Designing a nanobody against ribosomal protein bL21

Our target was bL21, a protein of the bacterial large ribosomal subunit: MYAVVDIKGFQYKCEAGKSLVIPRVAEAEVGDKIVFENVLLISENGAAQVGQPTVKGAKVETTVIAHGKGDKVIHYRKYRRKGFQKKKGHRQPFTEVEVTAITK

Our starting binder was this nanobody: EVQLVESGGGLVQPGGSLRLSCAASGRTSSISLMAWFRQAPGQEREFVAGILWYIGIILYADSVRGRFTNSRDNSKNTLYLQMNSLRAEDTAVYYCAAGRRTRGGGLKSLESYAYWGQGTLVTVSS

Co-folded model of the target and the binder:
């Protein structure tokens, strides 16, 4: 069983027990439990529920594992190239979450 | 300028349910965070549930997870809090709050919210 969620204009496949990397959710802290309501479809045993535009009542529950590891090391590993003068404004922050449940 | 009007508070028995509403009006297009906070007598205002309005990401306080549900009606700019399995410790004044995208605090931080409603009292008592 998996769900596809829309997060900030991008689609993510979600399966219980697996993690995913999404654009940084600065409003949440590591260990927080967050719920995504913009579920575009749910697929179970080859049968899909497709949203119009979202699947009514569907949610994906997750736990925040980390805010991207690049936030801690990017300053000297990725940005130490010649011509790197915009390093602080061009970081690609992300959030890693573990999917704990998919509810329809 | 944004105005928030809460409704739906009242007296309810333990184990009962109540649905709070928060209608937002004015320049609501600038609002990207909305949340419910509550304050019991003699205690600090505490986070209950919040939403990143346009993204559809919801956060719940651990004390209410599984019992309370945040939802929204985009066409009415209204945030709902469905409260089930109510307990005496849920007795408080519930405040709706709204804010713009911010870099400082998160959904749980009071500083993230520029606009507050007047509050609606929820009493859970036999």
């Amino acid at each position: 069983m998996y769900a596809v969620v829309d997060i900030k204009g991008f689609q993510y496949k979600c399966e219980a027990g697996k993690s995913l990397v999404i654009p940084r959710v600065a409003e949440a802290e590591v260990g927080d439990k967050i719920v995504f309501e913009n579920v575009l479809l749910i697929s179970e045993n080859g049968a899909a529920q497709v949203g119009q535009p979202t699947v009514k009542g569907a949610k994906v529950e997750t736990t925040v594992i980390a805010h991207g590891k690049g936030d801690k090391v990017i300053h000297y590993r990725k940005y130490r190239r010649k011509g790197f003068q915009k390093k602080k404004g061009h970081r690609q922050p992300f959030t890693e979450v573990e999917v704990t449940a998919i509810t329809k | 300028e944004v105005q928030l009007v809460e409704s739906g508070g009242g007296l309810v028995q333990p184990g009962g349910s109540l649905r709070l509403s928060c209608a937002a009006s004015g320049r609501t297009s600038s609002i990207s965070l909305m949340a419910w906070f509550r304050q019991a007598p003699g205690q600090e205002r505490e986070f209950v549930a919040g939403i990143l309005w346009y993204i559809g990401i919801i956060l719940y306080a651990d004390s209410v997870r599984g019992r309370f549900t945040n939802s929204r009606d985009n066409s009415k700019n209204t945030l709902y809090l469905q409260m089930n399995s109510l307990r005496a410790e849920d007795t408080a004044v519930y405040y709706c709050a709204a804010g713009r995208r911010t870099r400082g605090g998160g959904l749980k931080s009071l500083e993230s919210y520029a606009y507050w409603g007047q509050g609606t009292l929820v009493t859970v008592s036999s």

The site centred on the target strand from Asp32 to Phe36 and the loops around it. The nanobody's CDR2 lay along that strand, while CDR3 reached the target's Glu27 and Asp32. I'll number both chains sequentially, without an antibody scheme.

Every structure was computed, and so was every verdict on whether binding rose, fell or held; nothing was measured. Each design was made from the best so far, which I'll call the template.

We began with I55L and G56E in CDR2. Ile55 had rested against the target's Lys8 and made a backbone hydrogen bond to its Asn38, while Gly56 had bonded backbone to backbone with its Glu37. The design ranked worse. It could not be placed reliably on the target, so no contacts explained why.

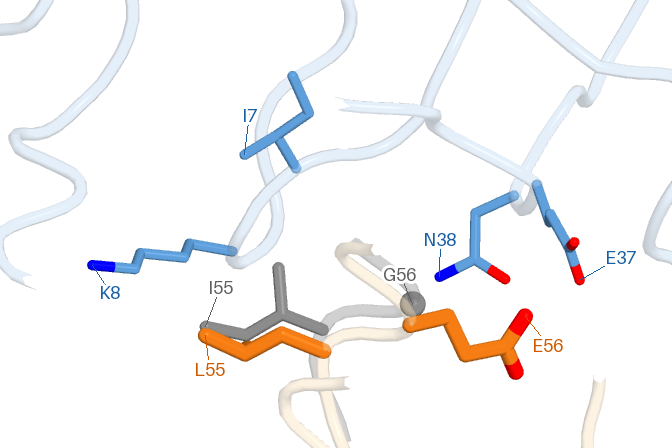
I55L and G56E near target Lys8, Glu37 and Asn38, with old side chains in gray, new ones in orange and target residues in blue. In every panel, a dashed line is a polar contact in that particular model; the discussion ignores those that don't recur across predictions.

Next came G56Y alone, replacing the glycine paired with target Glu37. This ranked lower, again without a dependable pose. Tyrosine may have fitted this spot poorly, but there were no contacts to show how.

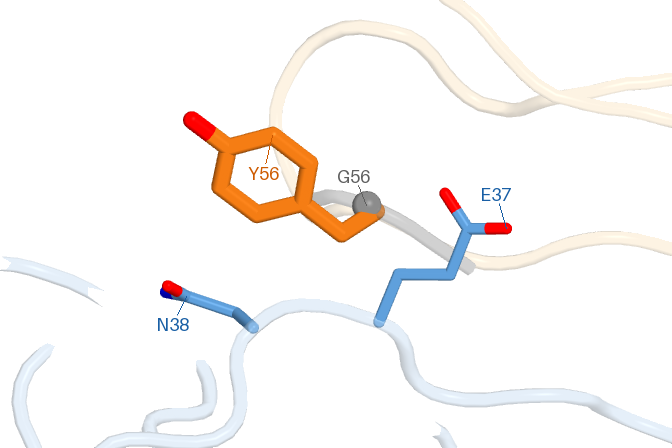
G56Y beside target Glu37 and Asn38.

Further along CDR2, L59M changed a leucine that had leaned on target Asp32. The design ranked far better and became the template. Met59 kept that contact and also reached target Ile34, while the binder's Arg101 no longer sat near the like charge of target Lys8. Covering the hydrophobic Ile34 plausibly helped.

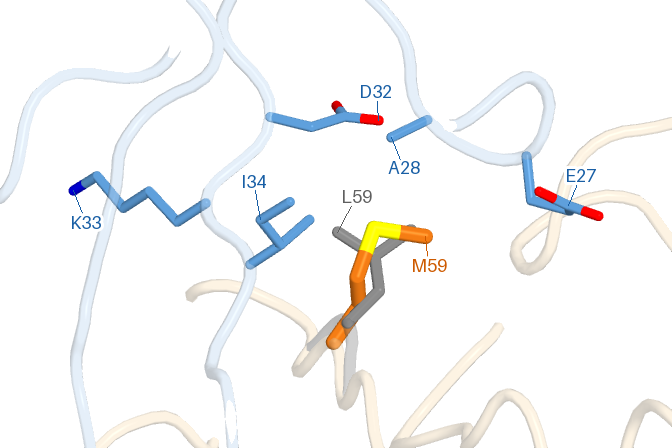
L59M with target Ala28, Asp32 and Ile34.

I58L and K108N then changed both loops. Ile58 had paired with the backbone of target Val35 and touched its Glu37, and Lys108 in CDR3 had formed a salt bridge with target Asp32. The pair ranked far worse, with no trustworthy pose. Asparagine cannot form that bridge, which was one possible cause.

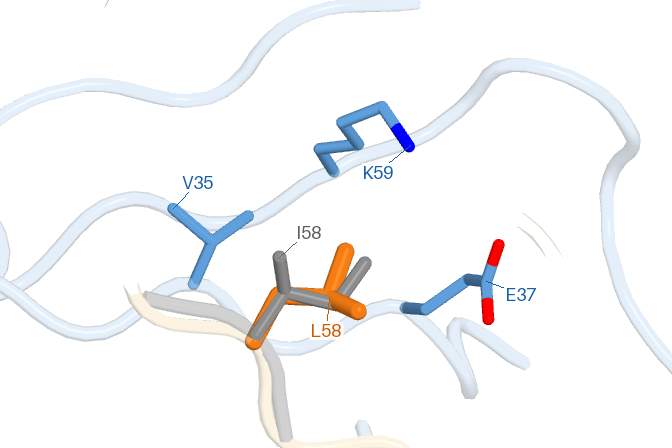
I58L near target Val35, Glu37 and Lys59.

I55V and I58F shrank the side chain on target Lys8 and enlarged the one on target Glu37. This design ranked lower. Both new residues kept the old interactions, so the contacts left the drop unexplained.

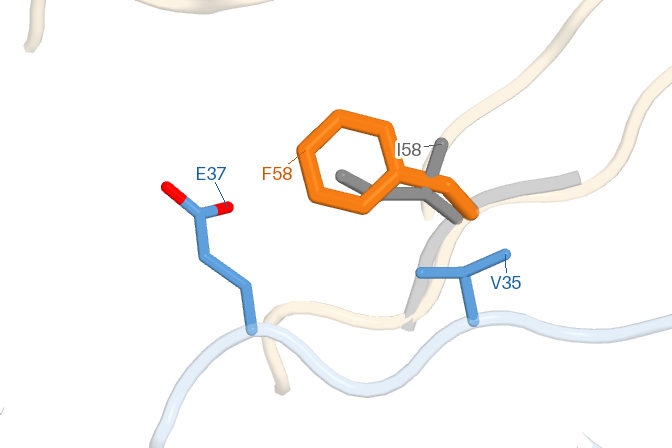
I58F beside target Val35 and Glu37.

With L52Y and I55Y, tyrosines replaced the CDR2 residues resting on the target's Glu27 and Lys8, respectively. The result ranked far lower and had no reliable placement. The rings may have crowded the interface, though neither was tested alone.

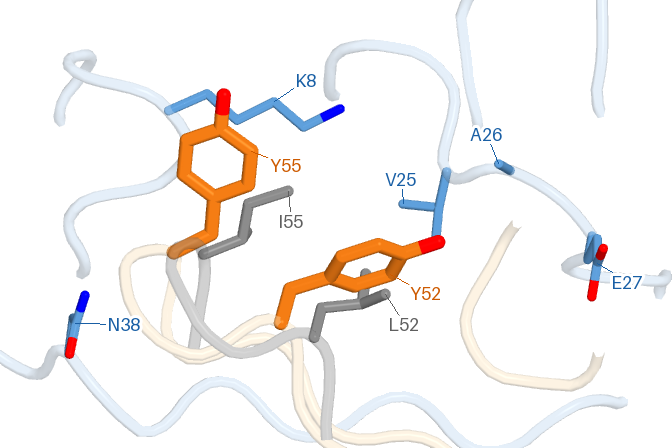
L52Y and I55Y with target Lys8, Glu27 and Asn38.

Then came I51L and I55V, both in CDR2. Ile51 had only grazed target Glu37, and Ile55 had engaged target Lys8 and Asn38. The design ranked about the same, and the template stayed. Leu51 made no lasting contact and Val55 kept both interactions, suggesting that isoleucine's full bulk was unnecessary at position 55.

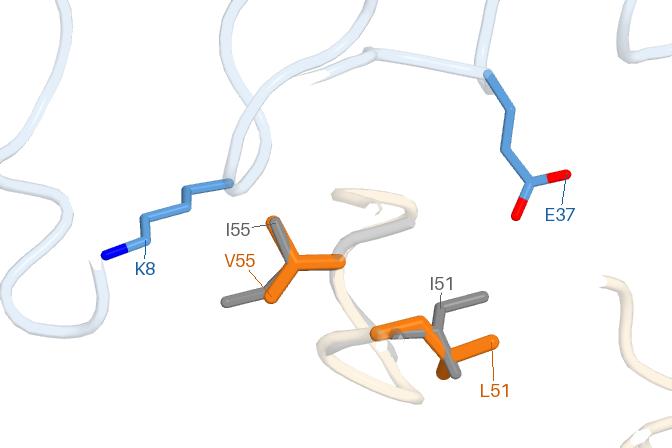
I51L and I55V near target Lys8 and Glu37.

L33K in CDR1 was combined with I55D. The binder's Leu33 had just brushed target Glu27, while Ile55 had offered target Lys8 a hydrocarbon surface. This design ranked far higher, and both mutations joined Met59 in the template. Asp55 preserved the packing and the bond to target Asn38, and added a salt bridge with Lys8. The binder's new Lys33 had no steady partner on the target, so charge pairing was the likelier explanation, although the mutations were never separated.

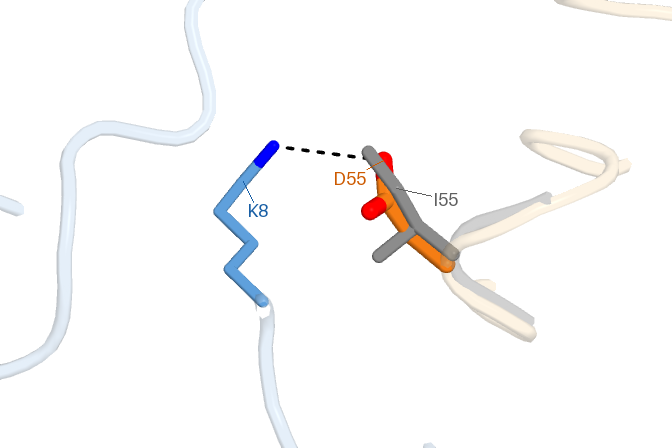
I55D beside target Lys8.

I58N and G106D followed. Ile58 had lain along target Val35 and Glu37, and Gly106 in CDR3 had scarcely met target Glu27. The design ranked worse. Asn58 kept the backbone pairing and hydrogen-bonded to Glu37, while Asp106 touched Glu27 and approached the negative charge of target Glu29. Ile57 lost target Val25, Met59 lost target Ile34, and the template's salt bridge from framework Arg72 to Glu37 disappeared. Repulsion or looser packing could have been responsible.

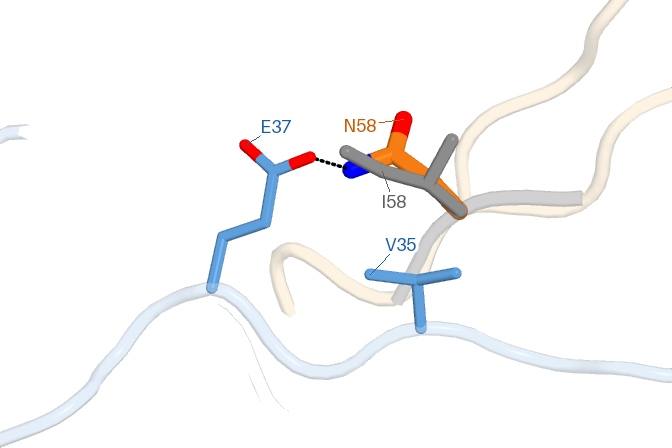
I58N with target Val35 and Glu37.

Back in CDR2, D55G replaced the aspartate bridged to target Lys8, and I57Y replaced an isoleucine nestled among the target's Val25, Ile34 and Phe36. This design ranked far lower, and no dependable pose emerged. Glycine could not supply the salt bridge, and tyrosine may have been too large or polar for that hydrophobic patch; either could have mattered.

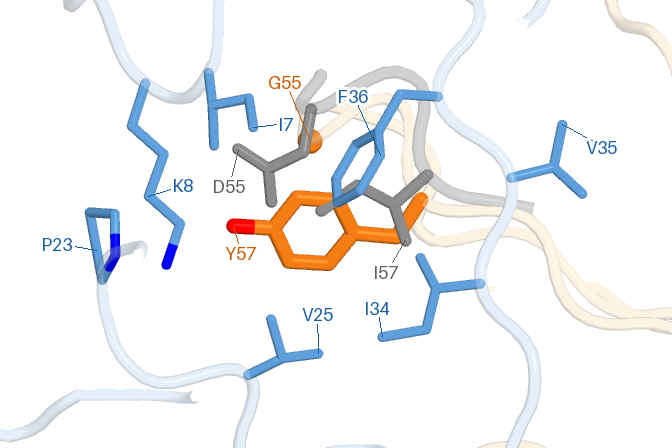
D55G and I57Y with target Lys8, Val25, Ile34 and Phe36.

I58T changed the residue lying along target Val35 and Glu37, alongside L107I in CDR3, where leucine had bonded backbone to backbone with target Glu27. Together they ranked far worse. Both positions kept their backbone bonds, but Thr58 no longer lay against target Glu37. Asp55, Gly56 and Ile57 also lost their respective links to the target's Asn38, Glu37 and Val25, suggesting that CDR2 had loosened.

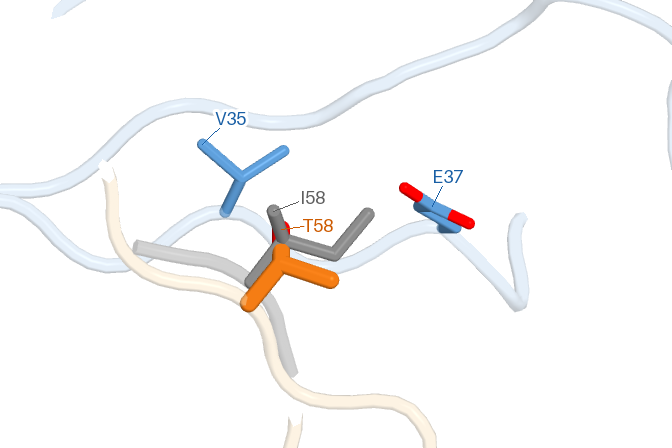
I58T beside target Val35 and Glu37.

G56H and G106N gave side chains to two glycines, one paired with the backbone of target Glu37 and the other just reaching target Glu27. The design ranked about level with the template, which was retained. His56 kept the pairing and touched target Asn38, and Asn106 hydrogen-bonded to target Glu29. Meanwhile Asp55 lost its bond to Asn38, Met59 its contact with target Ala28, and Arg72 its bridge to Glu37. The gains and losses may have cancelled.

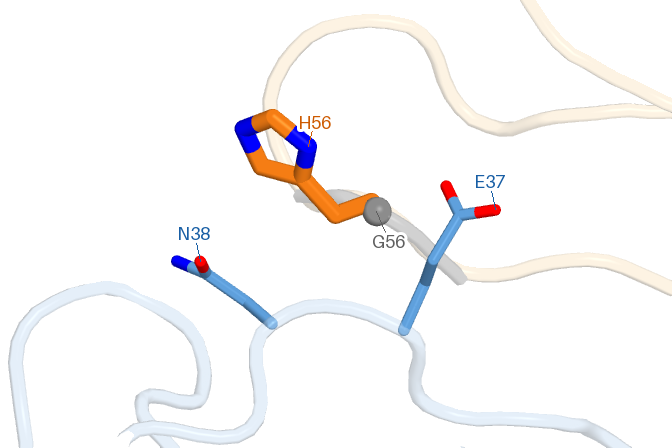
G56H near target Glu37 and Asn38.

L107E put a glutamate at the CDR3 position whose backbone had paired with target Glu27. It ranked far worse. That bond was gone, and Glu107 only skimmed target Ala26 and Glu27. Although the binder's Tyr54 gained a backbone bond to target Asn38, Ile57 left target Ile34, Met59 left target Asp32, and Arg101 again approached target Lys8. An acid beside Glu27 probably repelled it, disturbing both loops.

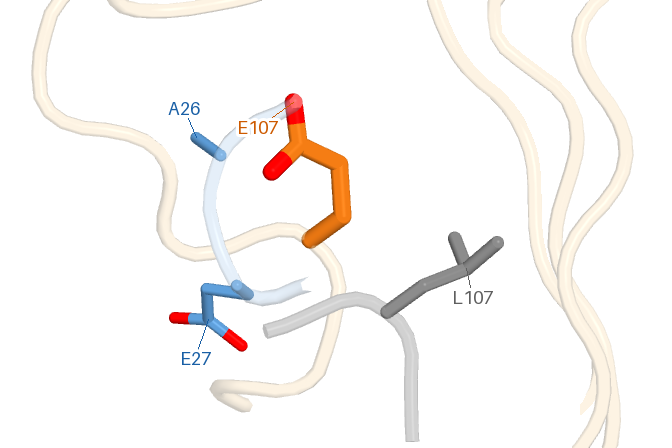
L107E with target Ala26 and Glu27.

Another single mutation, L52N, replaced the CDR2 leucine resting on target Glu27. The design ranked far lower. Asn52 found no stable partner. New contacts appeared at binder positions 58, 70 and 107, but Ile57 and Met59 both lost target Ile34, and Met59 also lost target Asp32. Leucine's size and nonpolar surface seemed to help seat the whole loop.

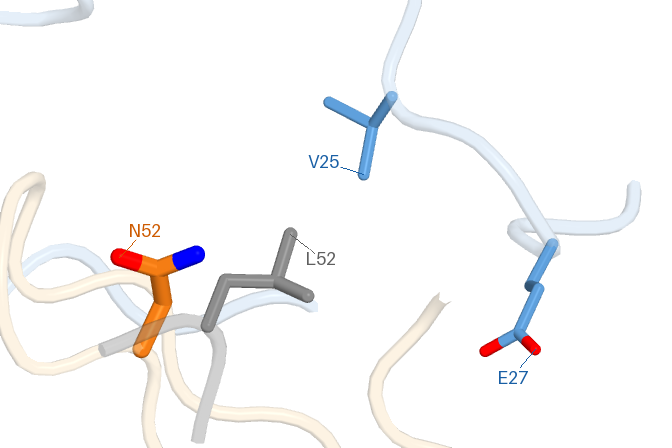
L52N near target Val25 and Glu27.

G56R and I57M changed neighbours: the glycine bonded to target Glu37 and the isoleucine on target Val25, Ile34 and Phe36. The ranking was essentially unchanged, and so was the template. Met57 covered the same patch and reached target Lys8, whereas Arg56 merely brushed the target. The backbone bonds from positions 55 and 56 were lost, as was Arg72's salt bridge. Flexible, hydrophobic methionine may have compensated.

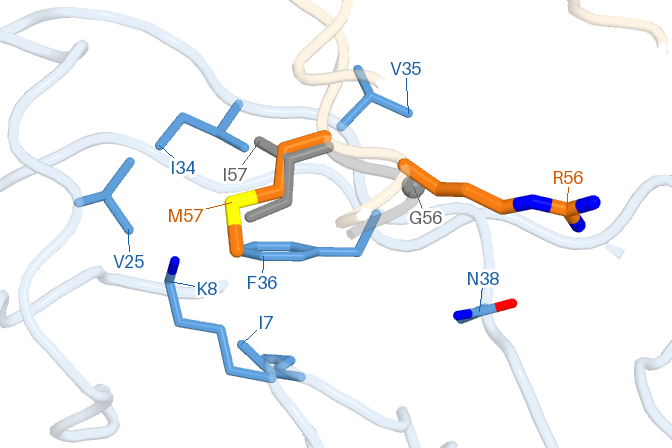
G56R and I57M with target Lys8, Val25, Ile34 and Phe36.

Next were M59Y and K108S. Met59 had touched the target's Ala28, Asp32 and Ile34, and Lys108 had paired its charge with that same Asp32. This combination ranked far worse. Tyr59 lay against target Glu27, Ala28 and Ile34, Ser108 made no lasting contact, and Leu107 lost its backbone bond to Glu27. Neither mutated position now held Asp32, which plausibly contributed.

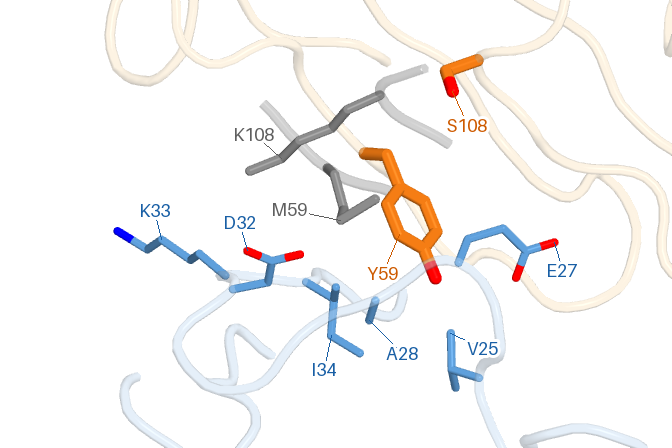
M59Y and K108S near target Glu27, Ala28, Asp32 and Ile34.

I58D placed an aspartate where isoleucine had met target Val35 and Glu37, while M59L restored leucine where methionine had touched target Ala28, Asp32 and Ile34. The design ranked better and became the template. Asp58 kept both contacts despite sitting near Glu37's like charge, Leu59 held Asp32 and Ile34, and Lys108 gained a second salt bridge, to target Glu29. That bridge may have helped, but the contacts did not explain why an acid was accepted at position 58, and neither mutation could be credited alone.

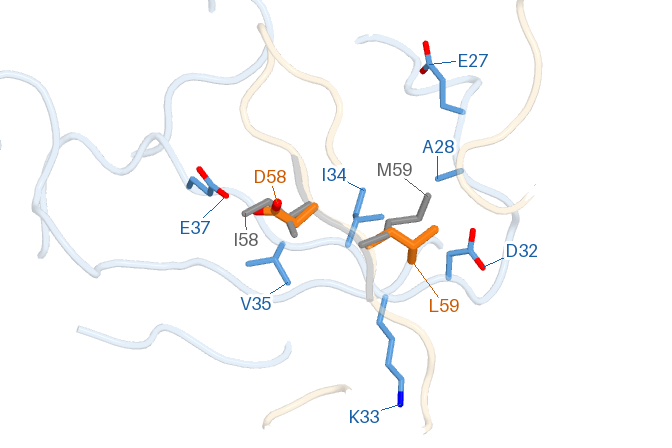
I58D and M59L with target Asp32, Ile34, Val35 and Glu37.

G56Q and I57V again altered the glycine paired with target Glu37 and the isoleucine on the hydrophobic patch. The pair ranked far lower. Gln56 only grazed the target, Val57 kept target Ile34 and Phe36 but missed Val25, and Asp55 lost its bond to target Asn38. Valine may have been too short to fill the patch and offset the lost backbone bonds.

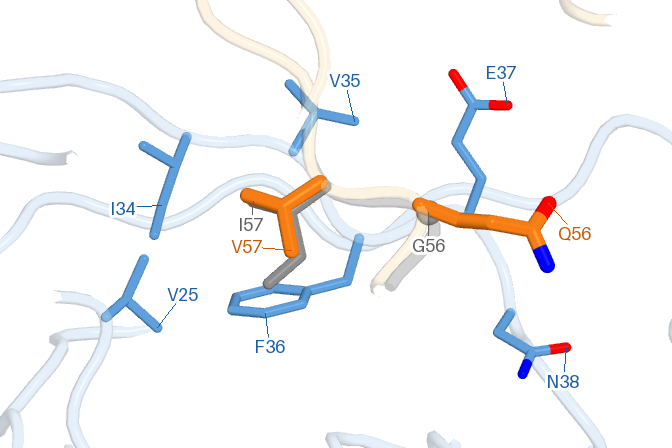
G56Q and I57V near target Val25, Ile34, Phe36 and Glu37.

The best design overall was therefore the one made by I58D and M59L. It differed from the start by L33K, I55D and I58D, ranked far better than the start, and had a confidently predicted interface.

Its sequence was: EVQLVESGGGLVQPGGSLRLSCAASGRTSSISKMAWFRQAPGQEREFVAGILWYDGIDLYADSVRGRFTNSRDNSKNTLYLQMNSLRAEDTAVYYCAAGRRTRGGGLKSLESYAYWGQGTLVTVSS

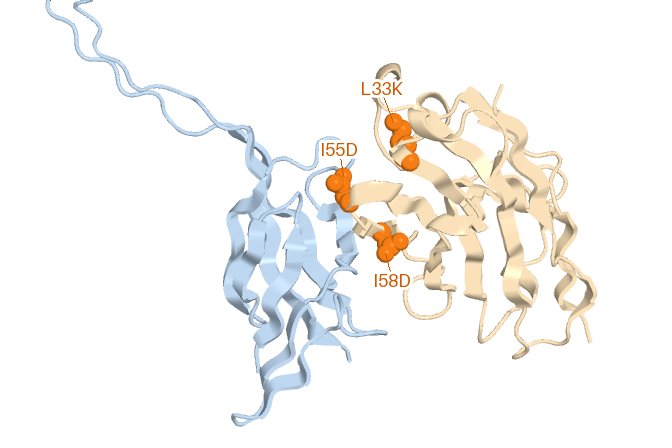
The final complex, with the target in pale blue, the binder in pale orange and the side chains changed by L33K, I55D and I58D as orange spheres.

So what did this target want? The predictions favored a CDR2 paired along the target's strand, with binder positions 56 and 58 bonding to the backbones of Glu37 and Val35. Glycine was never bettered at 56, and the leading designs carried isoleucine or aspartate at 58. Beside that pairing, they favored aspartate at 55 facing target Lys8, isoleucine or perhaps methionine at 57 spanning target Val25, Ile34 and Phe36, and leucine or methionine at 59 reaching Ile34. On the target's acidic side, they favored leucines at 52 and 107 by Glu27, and lysine at 108 bridging Asp32 and Glu29.

The clearest things to avoid, each predicted to weaken binding on its own, were asparagine at 52, tyrosine at 56 and glutamate at 107. Other aromatic substitutions in CDR2, a shorter residue at 57 and the removal of Lys108 also ranked lower, though always alongside a second mutation.